Side-chain replacements in a nanobody against a polymerase beta nucleotidyltransferase domain-containing protein

The starting design is a 122-residue nanobody that sits with all three CDRs against a mostly helical patch of its target, a polymerase beta nucleotidyltransferase domain-containing protein from Euryarchaeota. All structures and effects here come from a prediction model, not from measurement, and real binding may differ.

Target sequence: MDKKRVLESIGFILDGFDEIDLAYVFGSFLKRDDFHDIDLAIHLCREKSPYERFKFSGKVARDLEEGVEPRMEFDVRILNYAPVYFQYEVISNGIVVLERDQENRIDFEAHLISEYLDLKHMYDRLDRAFLARA

Starting nanobody: EVQLLESGGGEVQPGGSLRLSCAASGSIAGVRYLSWYRQAPGKQREWVSTINYNGATLYAESVKGRFTISRDNAKNTLYLQMSSLRAEDTAVYYCARIESGAWNRPDGVDYWGQGTLVTVKP

Folding the sequences together gives this model.
């Protein structure tokens, strides 16, 4: 399998969804040859209700499954509404397959890294306090 | 009905260049995928290249680096600039419009042109 060609096809298909302004492929596809599906995180330039999110991610997944060769299943997640720890995992370990504005991506990632580190620092302090009581 | 009419085919020596045009009877500005396909004698119709409505492009490996797809929405015309032509590129070339199907398979095509013959001498 030519993973570079697959990544190009993903970016091409996603480009046709104007509401997607940034997207990453992550997970086992990048690391192993025995993966079962492709993990895709998309960032939207506008808000969607939970029903709209479900319908939209389904449409994106179907178009990817139809258009990417060889045919593979896609797990499409919307990054905007995901927990901070998940967003951090995606930007740290993923590959960008679509970005409409590089400066916006850099700003998004910088803000997210700051937010993640603040949360991690808070949780590390709580964990140390819990262990000190034990 | 949308009508697609290819032109620009002809005979050329190996290494030569041709520019194919596909004139559409209706607007192409909102069309999700516009493609070129080709069919060599005795072979199945194969995908060559696709351009989406935002201008992003993909190419079959056999033509990458030699062919350039483009669109002019104001003229409702799709183009294929072919260079470094080889005998293997000899085929009838078809313009294709895809509104909702797969961009890279013939069964996803909603409208076909009639084709224009490209012959690259052996």
């Amino acid at each position: 399998m030519d993973k570079k060609r697959v990544l190009e096809s993903i970016g091409f298909i996603l480009d046709g969804f104007d509401e997607i302004d940034l997207a990453y492929v992550f997970g086992s596809f990048l690391k192993r040859d025995d993966f079962h599906d492709i993990d895709l995180a998309i960032h939207l330039c506008r808000e969607k209700s939970p029903y709209e999110r479900f319908k939209f991610s389904g449409k994106v997944a179907r178009d990817l499954e139809e258009g990417v060769e060889p045919r593979m299943e896609f797990d499409v997640r919307i990054l905007n509404y995901a927990p901070v720890y998940f967003q951090y995992e995606v930007i740290s370990n993923g590959i960008v397959v679509l970005e409409r504005d590089q400066e916006n991506r850099i700003d998004f990632e910088a803000h997210l890294i700051s937010e993640y580190l603040d949360l991690k620092h808070m949780y590390d302090r709580l964990d140390r306090a819990f262990l000190a009581r034990a | 009905e949308v009508q697609l009419l290819e032109s620009g085919g002809g005979e050329v020596q190996p290494g030569g260049s041709l520019r194919l045009s596909c004139a559409a009877s209706g607007s192409i500005a909102g069309v999700r995928y516009l493609s070129w396909y080709r069919q060599a004698p005795g072979k199945q119709r194969e995908w060559v290249s696709t351009i989406n409505y935002n201008g992003a492009t993909l190419y079959a490996e056999s033509v990458k680096g030699r062919f350039t797809i483009s669109r002019d929405n104001a003229k409702n015309t799709l183009y294929l600039q072919m260079s470094s032509l080889r005998a293997e590129d000899t085929a009838v070339y078809y313009c294709a419009r895809i509104e909702s199907g797969a961009w890279n398979r013939p069964d996803g095509v909603d409208y076909w042109g009639q084709g224009t013959l490209v012959t690259v001498k052996p």

Numbering runs sequentially along each chain, without an antibody scheme. The center of the site is target Phe12, surrounded by binder Tyr33 from CDR1, Thr50, Asn52, Ala56 and Leu58 from CDR2, and Trp103 from CDR3. The rim is largely acidic: CDR2 hydrogen-bonds to target Asp15 and Asp18, while binder Arg32 and Arg105 reach target Asp63 and Glu66. Each mutant is built on and compared with the parent, meaning the best design up to that point.

The first mutant combines Tyr33Met and Trp103Gln. Both original rings touch target Phe12, and Trp103 also lies against Ile13 and Gly67, hydrogen-bonding to the glycine backbone. The mutant ranks far lower, and the model cannot place it reliably. Exchanging two rings for flexible chains probably strips the cover from Phe12, though their effects cannot be separated.

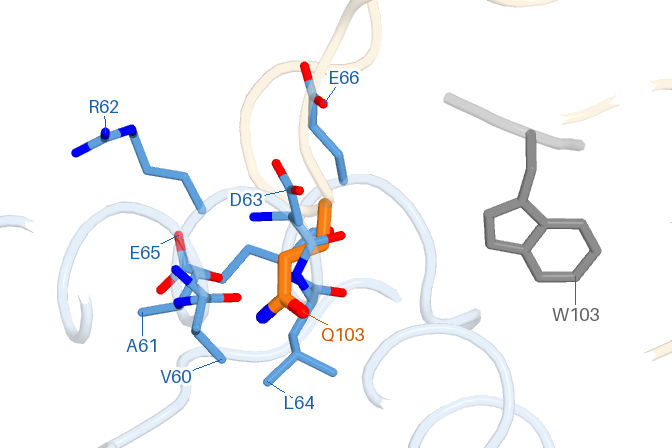
Trp103Gln is overlaid on the parent's pose near target Val60 through Glu66, with the old side chain gray, the new one orange and target residues blue. Throughout, dashed lines are the polar contacts of just the one model drawn; some don't hold up in repeat predictions, and the text doesn't count them.

Next come Tyr53Trp and Gly101Arg. Tyr53 in CDR2 rests on target Gly16 and Asp18 and hydrogen-bonds to both, while Gly101 in CDR3 only grazes Glu66. The pair is predicted to impair binding severely. No dependable complex emerges, so the lost hydroxyl and the added bulk at either site remain possible causes.

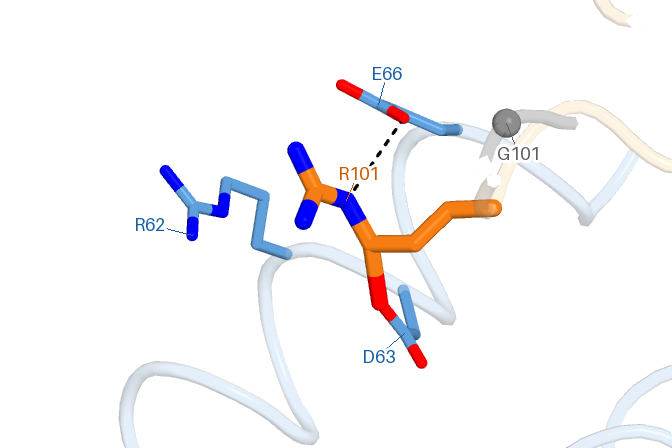
Gly101Arg is shown with target Arg62, Asp63 and Glu66.

Another mutant carries Leu58Tyr and Trp103Phe. Leu58 lies against target Glu8 and Phe12, and Trp103 spans Phe12, Ile13 and Gly67. This one ranks much lower and has no trustworthy pose. Phenylalanine cannot donate the indole's hydrogen bond, and tyrosine needs more room than leucine, but this result singles out neither.

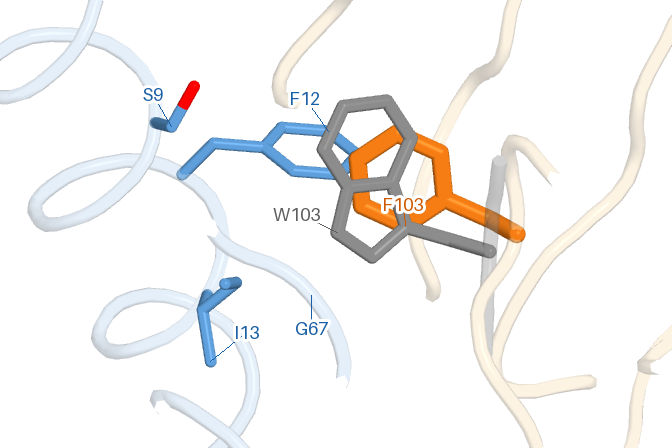
Trp103Phe is superimposed on the parent's pose beside target Ser9, Phe12, Ile13 and Gly67.

Ala56Ile changes a CDR2 methyl group that touches target Phe12 and Asp15. Predicted binding is strongly impaired, and the nanobody's placement becomes uncertain. The likely reason is that alanine occupies a gap too narrow for a beta-branched side chain.

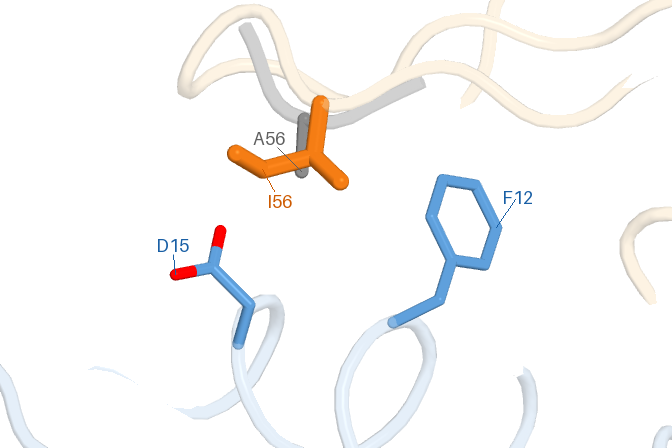
Ala56Ile appears with target Phe12 and Asp15.

Tyr33His and Asn52Tyr together alter two neighbors of target Phe12, of which Asn52 also hydrogen-bonds to Asp15. The mutant ranks far below the parent, without a convincing arrangement on the target. A large ring at 52 could crowd the site and sacrifice that bond, and histidine at 33 may contribute too.

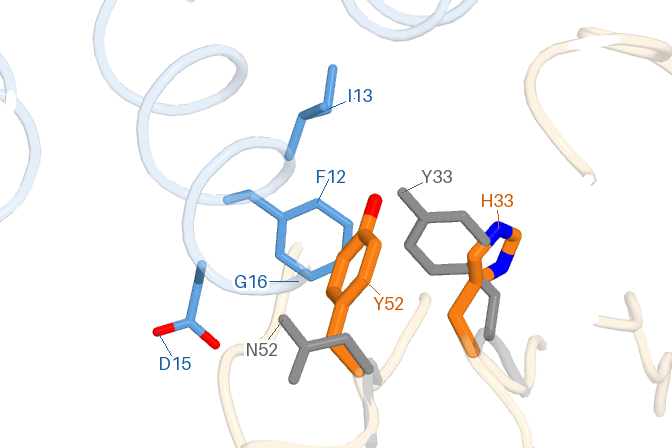
Asn52Tyr and Tyr33His are laid onto the parent's pose with target Phe12, Ile13, Asp15 and Gly16.

Tyr59Gln is paired with Trp103Asn. Tyr59 in CDR2 hydrogen-bonds to target Arg5 through its own backbone, whereas Trp103 lays its ring on Phe12, Ile13 and Gly67. A large drop in rank follows, and the model settles on no clear pose. Since glutamine has the same backbone, losing the indole is the more natural suspect, but that is an inference.

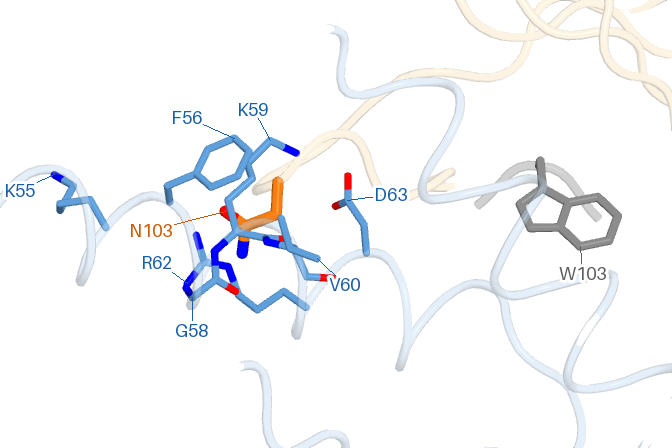
Trp103Asn is placed on the parent's pose near target residues including Phe56, Lys59, Val60 and Asp63.

Gly101Ala adds a methyl group where CDR3 just brushes target Glu66. It is predicted to improve binding, and this mutant becomes the parent. Ala101 now sits against target Asp63 and Glu66, and neighboring binder Ala102 also reaches Glu66. The methyl probably fills a small space and may steady the loop, since alanine allows fewer backbone conformations than glycine.

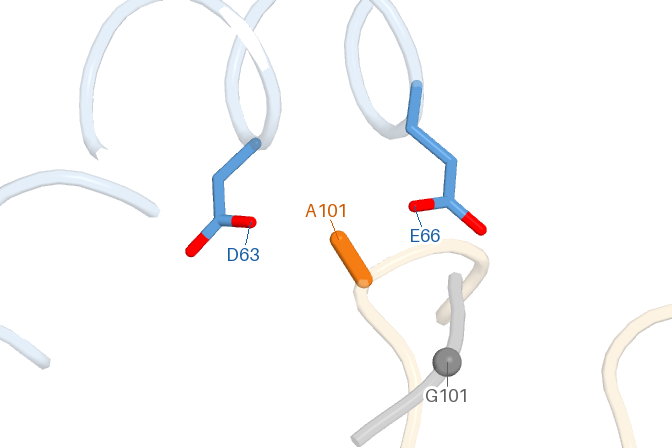
Gly101Ala is drawn beside target Asp63 and Glu66.

Ala102Ser puts a hydroxyl on that neighboring alanine, which touches target Glu66. The rank is essentially unchanged, so the parent stays. Serine keeps the contact and adds a hydrogen bond to Glu66, perhaps gaining little because both partners could otherwise bond to water.

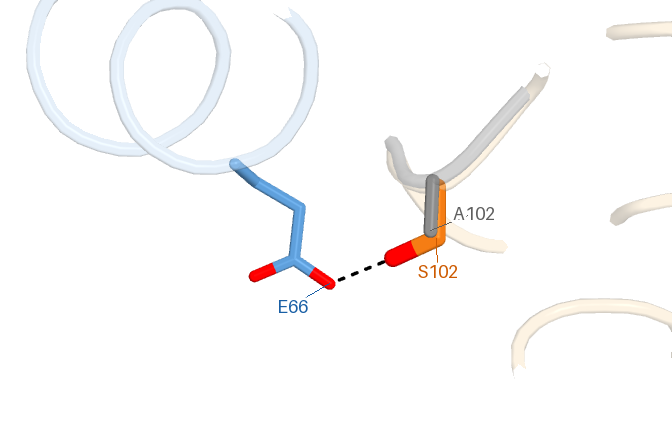
Ala102Ser is shown next to target Glu66.

Tyr33Asp exchanges the CDR1 ring on target Phe12 for a short acidic side chain. The mutant ranks far lower, and no reliable pose is found. It probably pays both for lost packing and for bringing negative charge toward an already acidic surface.

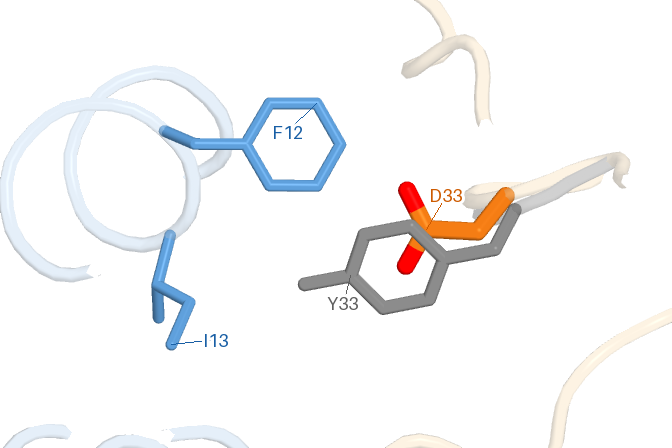
Tyr33Asp is overlaid on the parent's pose with target Phe12 and Ile13.

Tyr33Arg and Ala102Lys introduce positive charges at positions touching target Phe12 and Glu66, respectively. Predicted binding stays about level, and neither is kept. Arg33 only skims target Phe12, Ile13 and Gly16, while Lys102 rests on Glu66. Elsewhere, binder Ala101 and Trp103 gain hydrogen bonds to target Glu66 and Ser9, as binder Tyr53 and Asn54 lose theirs to Gly16 and Asp18. These shifts may cancel out. A ring at 33 appears dispensable, at least in this pairing.

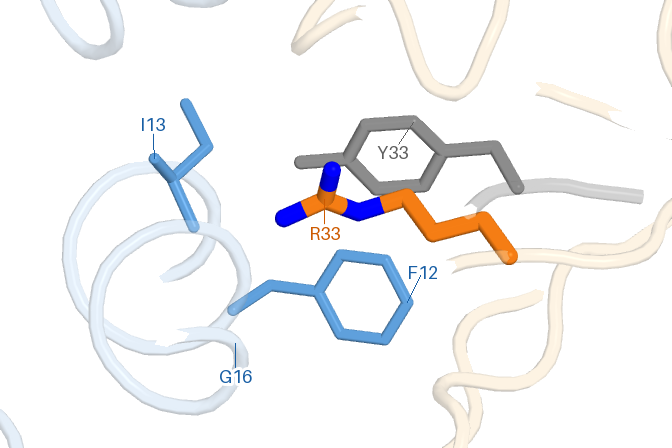
Tyr33Arg appears with target Phe12, Ile13 and Gly16.

The next mutant has Leu58His and Ala101Asn. In the parent, Leu58 touches target Phe12, and Ala101 touches Asp63 and Glu66. Together they are predicted to impair binding. His58 still meets Phe12 and Asn101 adds a hydrogen bond to Asp63, but binder Lys64 loses its salt bridge to target Glu8 and binder Ala102 leaves Glu66. The more polar residues may fit these spaces less well, though either could be responsible.

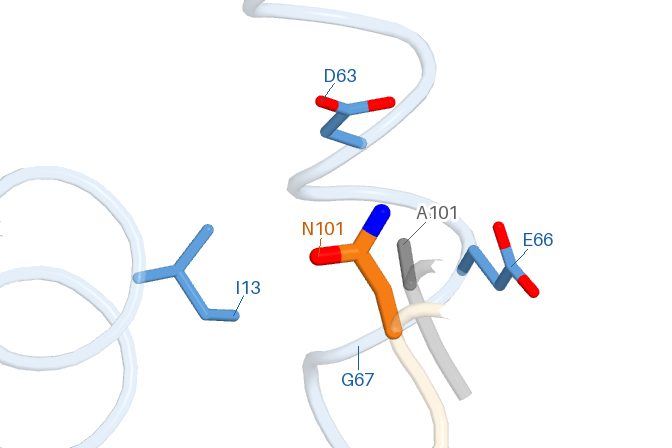
Ala101Asn is shown among target Ile13, Asp63, Glu66 and Gly67.

Tyr33Trp enlarges the ring lying on target Phe12. It ranks lower than the parent. The indole reaches Ile13 as well, and binder Leu58 picks up target Glu8, but binder Ala56 loses touch with Asp15. The broad, rigid ring may nudge CDR2 out of position, in a way that a flexible arginine need not.

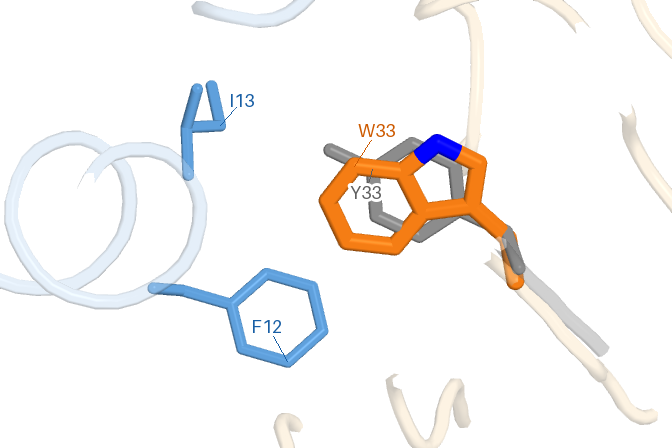
Tyr33Trp is drawn with target Phe12 and Ile13.

Asn54Arg and Leu58Tyr both fall in CDR2, where Asn54 hydrogen-bonds to target Asp15 and Asp18 and Leu58 touches Phe12. This mutant ranks higher, and both replacements join Ala101 in the parent. Arg54 forms salt bridges with the two aspartates, despite lying near target Arg100. Tyr58 stretches along target Arg5, Glu8, Ser9 and Phe12 and hydrogen-bonds to the Arg5 backbone. Binder Tyr59 and Glu61 also gain contact with Arg5, and the hydrogen bond to target Gly67 passes from Trp103 to Asn104. Charge pairing and broader coverage of the helix are both plausible contributors.

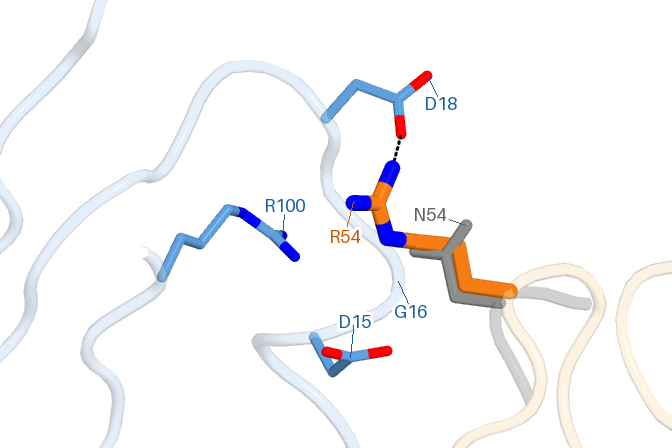
Asn54Arg is shown with target Asp15, Gly16, Asp18 and Arg100.

Trp103Phe now comes alone, in a parent whose tryptophan touches target Phe12, Ile13 and Gly67 without the hydrogen bond. The rank hardly moves, and tryptophan is retained. Phe103 still covers Phe12 and Ile13, which may be what matters most here, and binder Tyr58 gains a hydrogen bond to target Arg5. Tyr58 with Phe103 ranked far lower in the starting design, so tolerance of that pair seems to depend on Ala101, Arg54 or both.

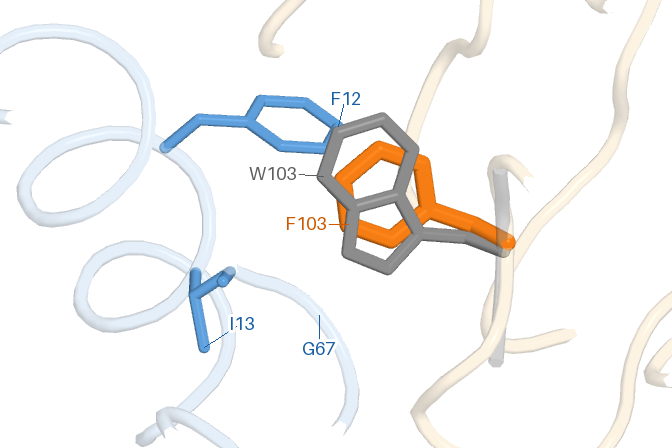
Trp103Phe appears beside target Phe12, Ile13 and Gly67.

Arg54Leu puts a hydrocarbon side chain in place of the arginine paired with target Asp15 and Asp18. The model predicts sharply impaired binding and gives no dependable placement. Leucine offers neither arginine's charge nor asparagine's hydrogen bonds, which suggests that these carboxylates need a polar partner.

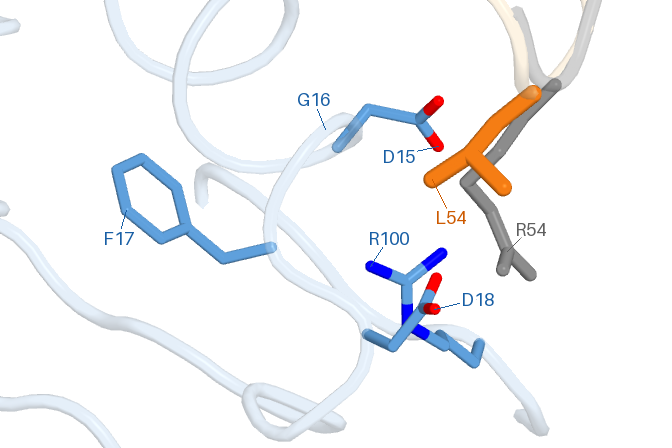
Arg54Leu is superimposed on the parent's pose near target Asp15 through Asp18 and Arg100.

Tyr58Phe removes the hydroxyl from a residue that lies along target Arg5, Glu8, Ser9 and Phe12 and bonds to the Arg5 backbone. Predicted binding improves, making this the new parent. Phe58 keeps the same packing without the hydrogen bond. The ring therefore seems to be the useful part, while the hydroxyl may cost more to remove from water than its bond repays.

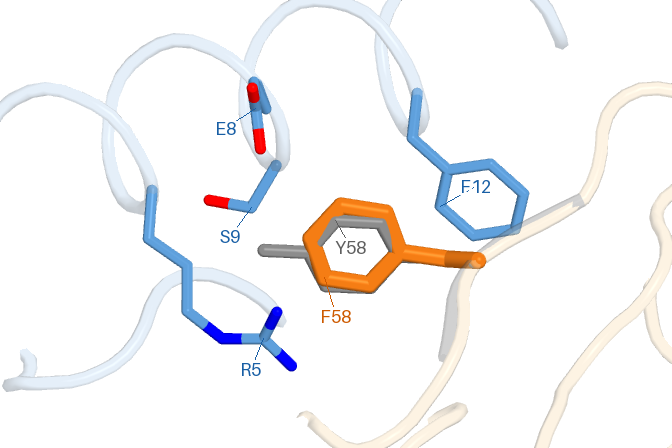
Tyr58Phe is drawn with target Arg5, Glu8, Ser9 and Phe12.

Arg32Asn is combined with Trp103Ile. Arg32 in CDR1 forms a salt bridge with target Asp63 close to Lys59, and Trp103 covers Phe12, Ile13 and Gly67. The result ranks lower. Asn32 makes no lasting contact, Ile103 touches just Phe12 and Ile13, and binder Asn104 loses its bond to target Gly67. Some CDR2 contacts also go. New hydrogen bonds from binder Ser100 and Ala101 to target Glu66 apparently do not compensate, and the cost cannot be assigned to one replacement.

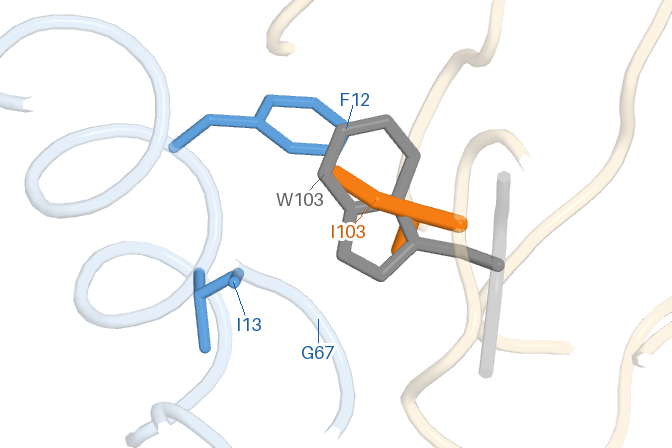
Trp103Ile is shown with target Phe12, Ile13 and Gly67.

Tyr33Trp and Asn104Ser change the ring on target Phe12 and the CDR3 amide bonded to the Gly67 backbone. The combination is predicted to impair binding. Trp33 touches Phe12 and Ile13 and binder Arg32 gains contact with target Phe17, but Ser104 scarcely reaches Gly67 and Glu69. Tyr33Trp ranked lower alone in an earlier parent, so it is unclear how much the lost hydrogen bond adds.

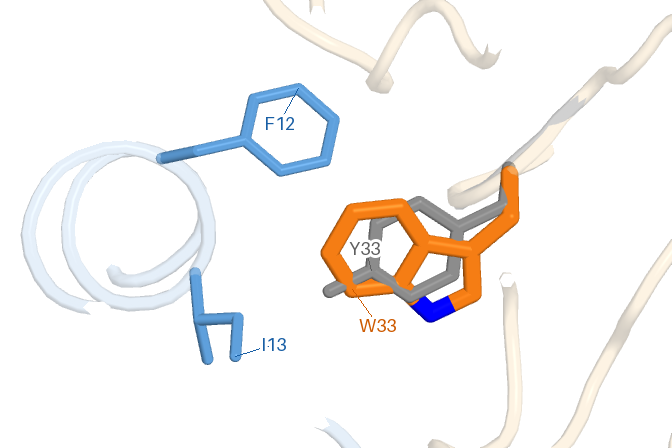
Tyr33Trp appears next to target Phe12 and Ile13.

The best design overall carries Asn54Arg, Leu58Phe and Gly101Ala. It ranks far higher than the start, and its interface is predicted with confidence.

Final nanobody: EVQLLESGGGEVQPGGSLRLSCAASGSIAGVRYLSWYRQAPGKQREWVSTINYRGATFYAESVKGRFTISRDNAKNTLYLQMSSLRAEDTAVYYCARIESAAWNRPDGVDYWGQGTLVTVKP

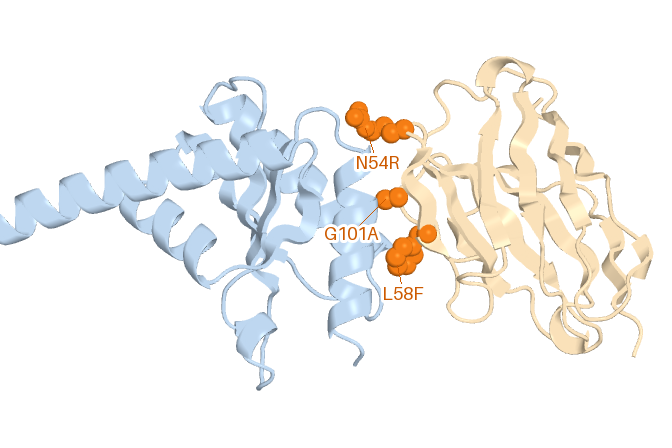
The whole final complex shows the target in pale blue and the binder in pale orange, with the side chains that differ from the start as orange spheres.

The predictions favor a binder that encloses target Phe12 with closely fitted side chains and meets the acidic rim with positive charges or hydrogen-bond donors. Around Phe12, that means phenylalanine at binder position 58, a small residue at 56 and an aromatic ring at 103, where phenylalanine matches tryptophan in one background. Tyrosine suits 33, and arginine is tolerated there alongside Lys102. On the rim, the favored design has Arg54 facing target Asp15 and Asp18, and Ala101 against Asp63 and Glu66. It also keeps the polar contacts of binder Arg32, Asn52, Tyr53 and Asn104, although none of these is tested alone.

The predictions argue against aspartate or tryptophan at 33, branched bulk at 56 and a hydrophobic residue such as leucine at 54. They also give little reason to add a hydroxyl just for its hydrogen bond, which makes no appreciable difference at 102 and ranks below the bare ring at 58.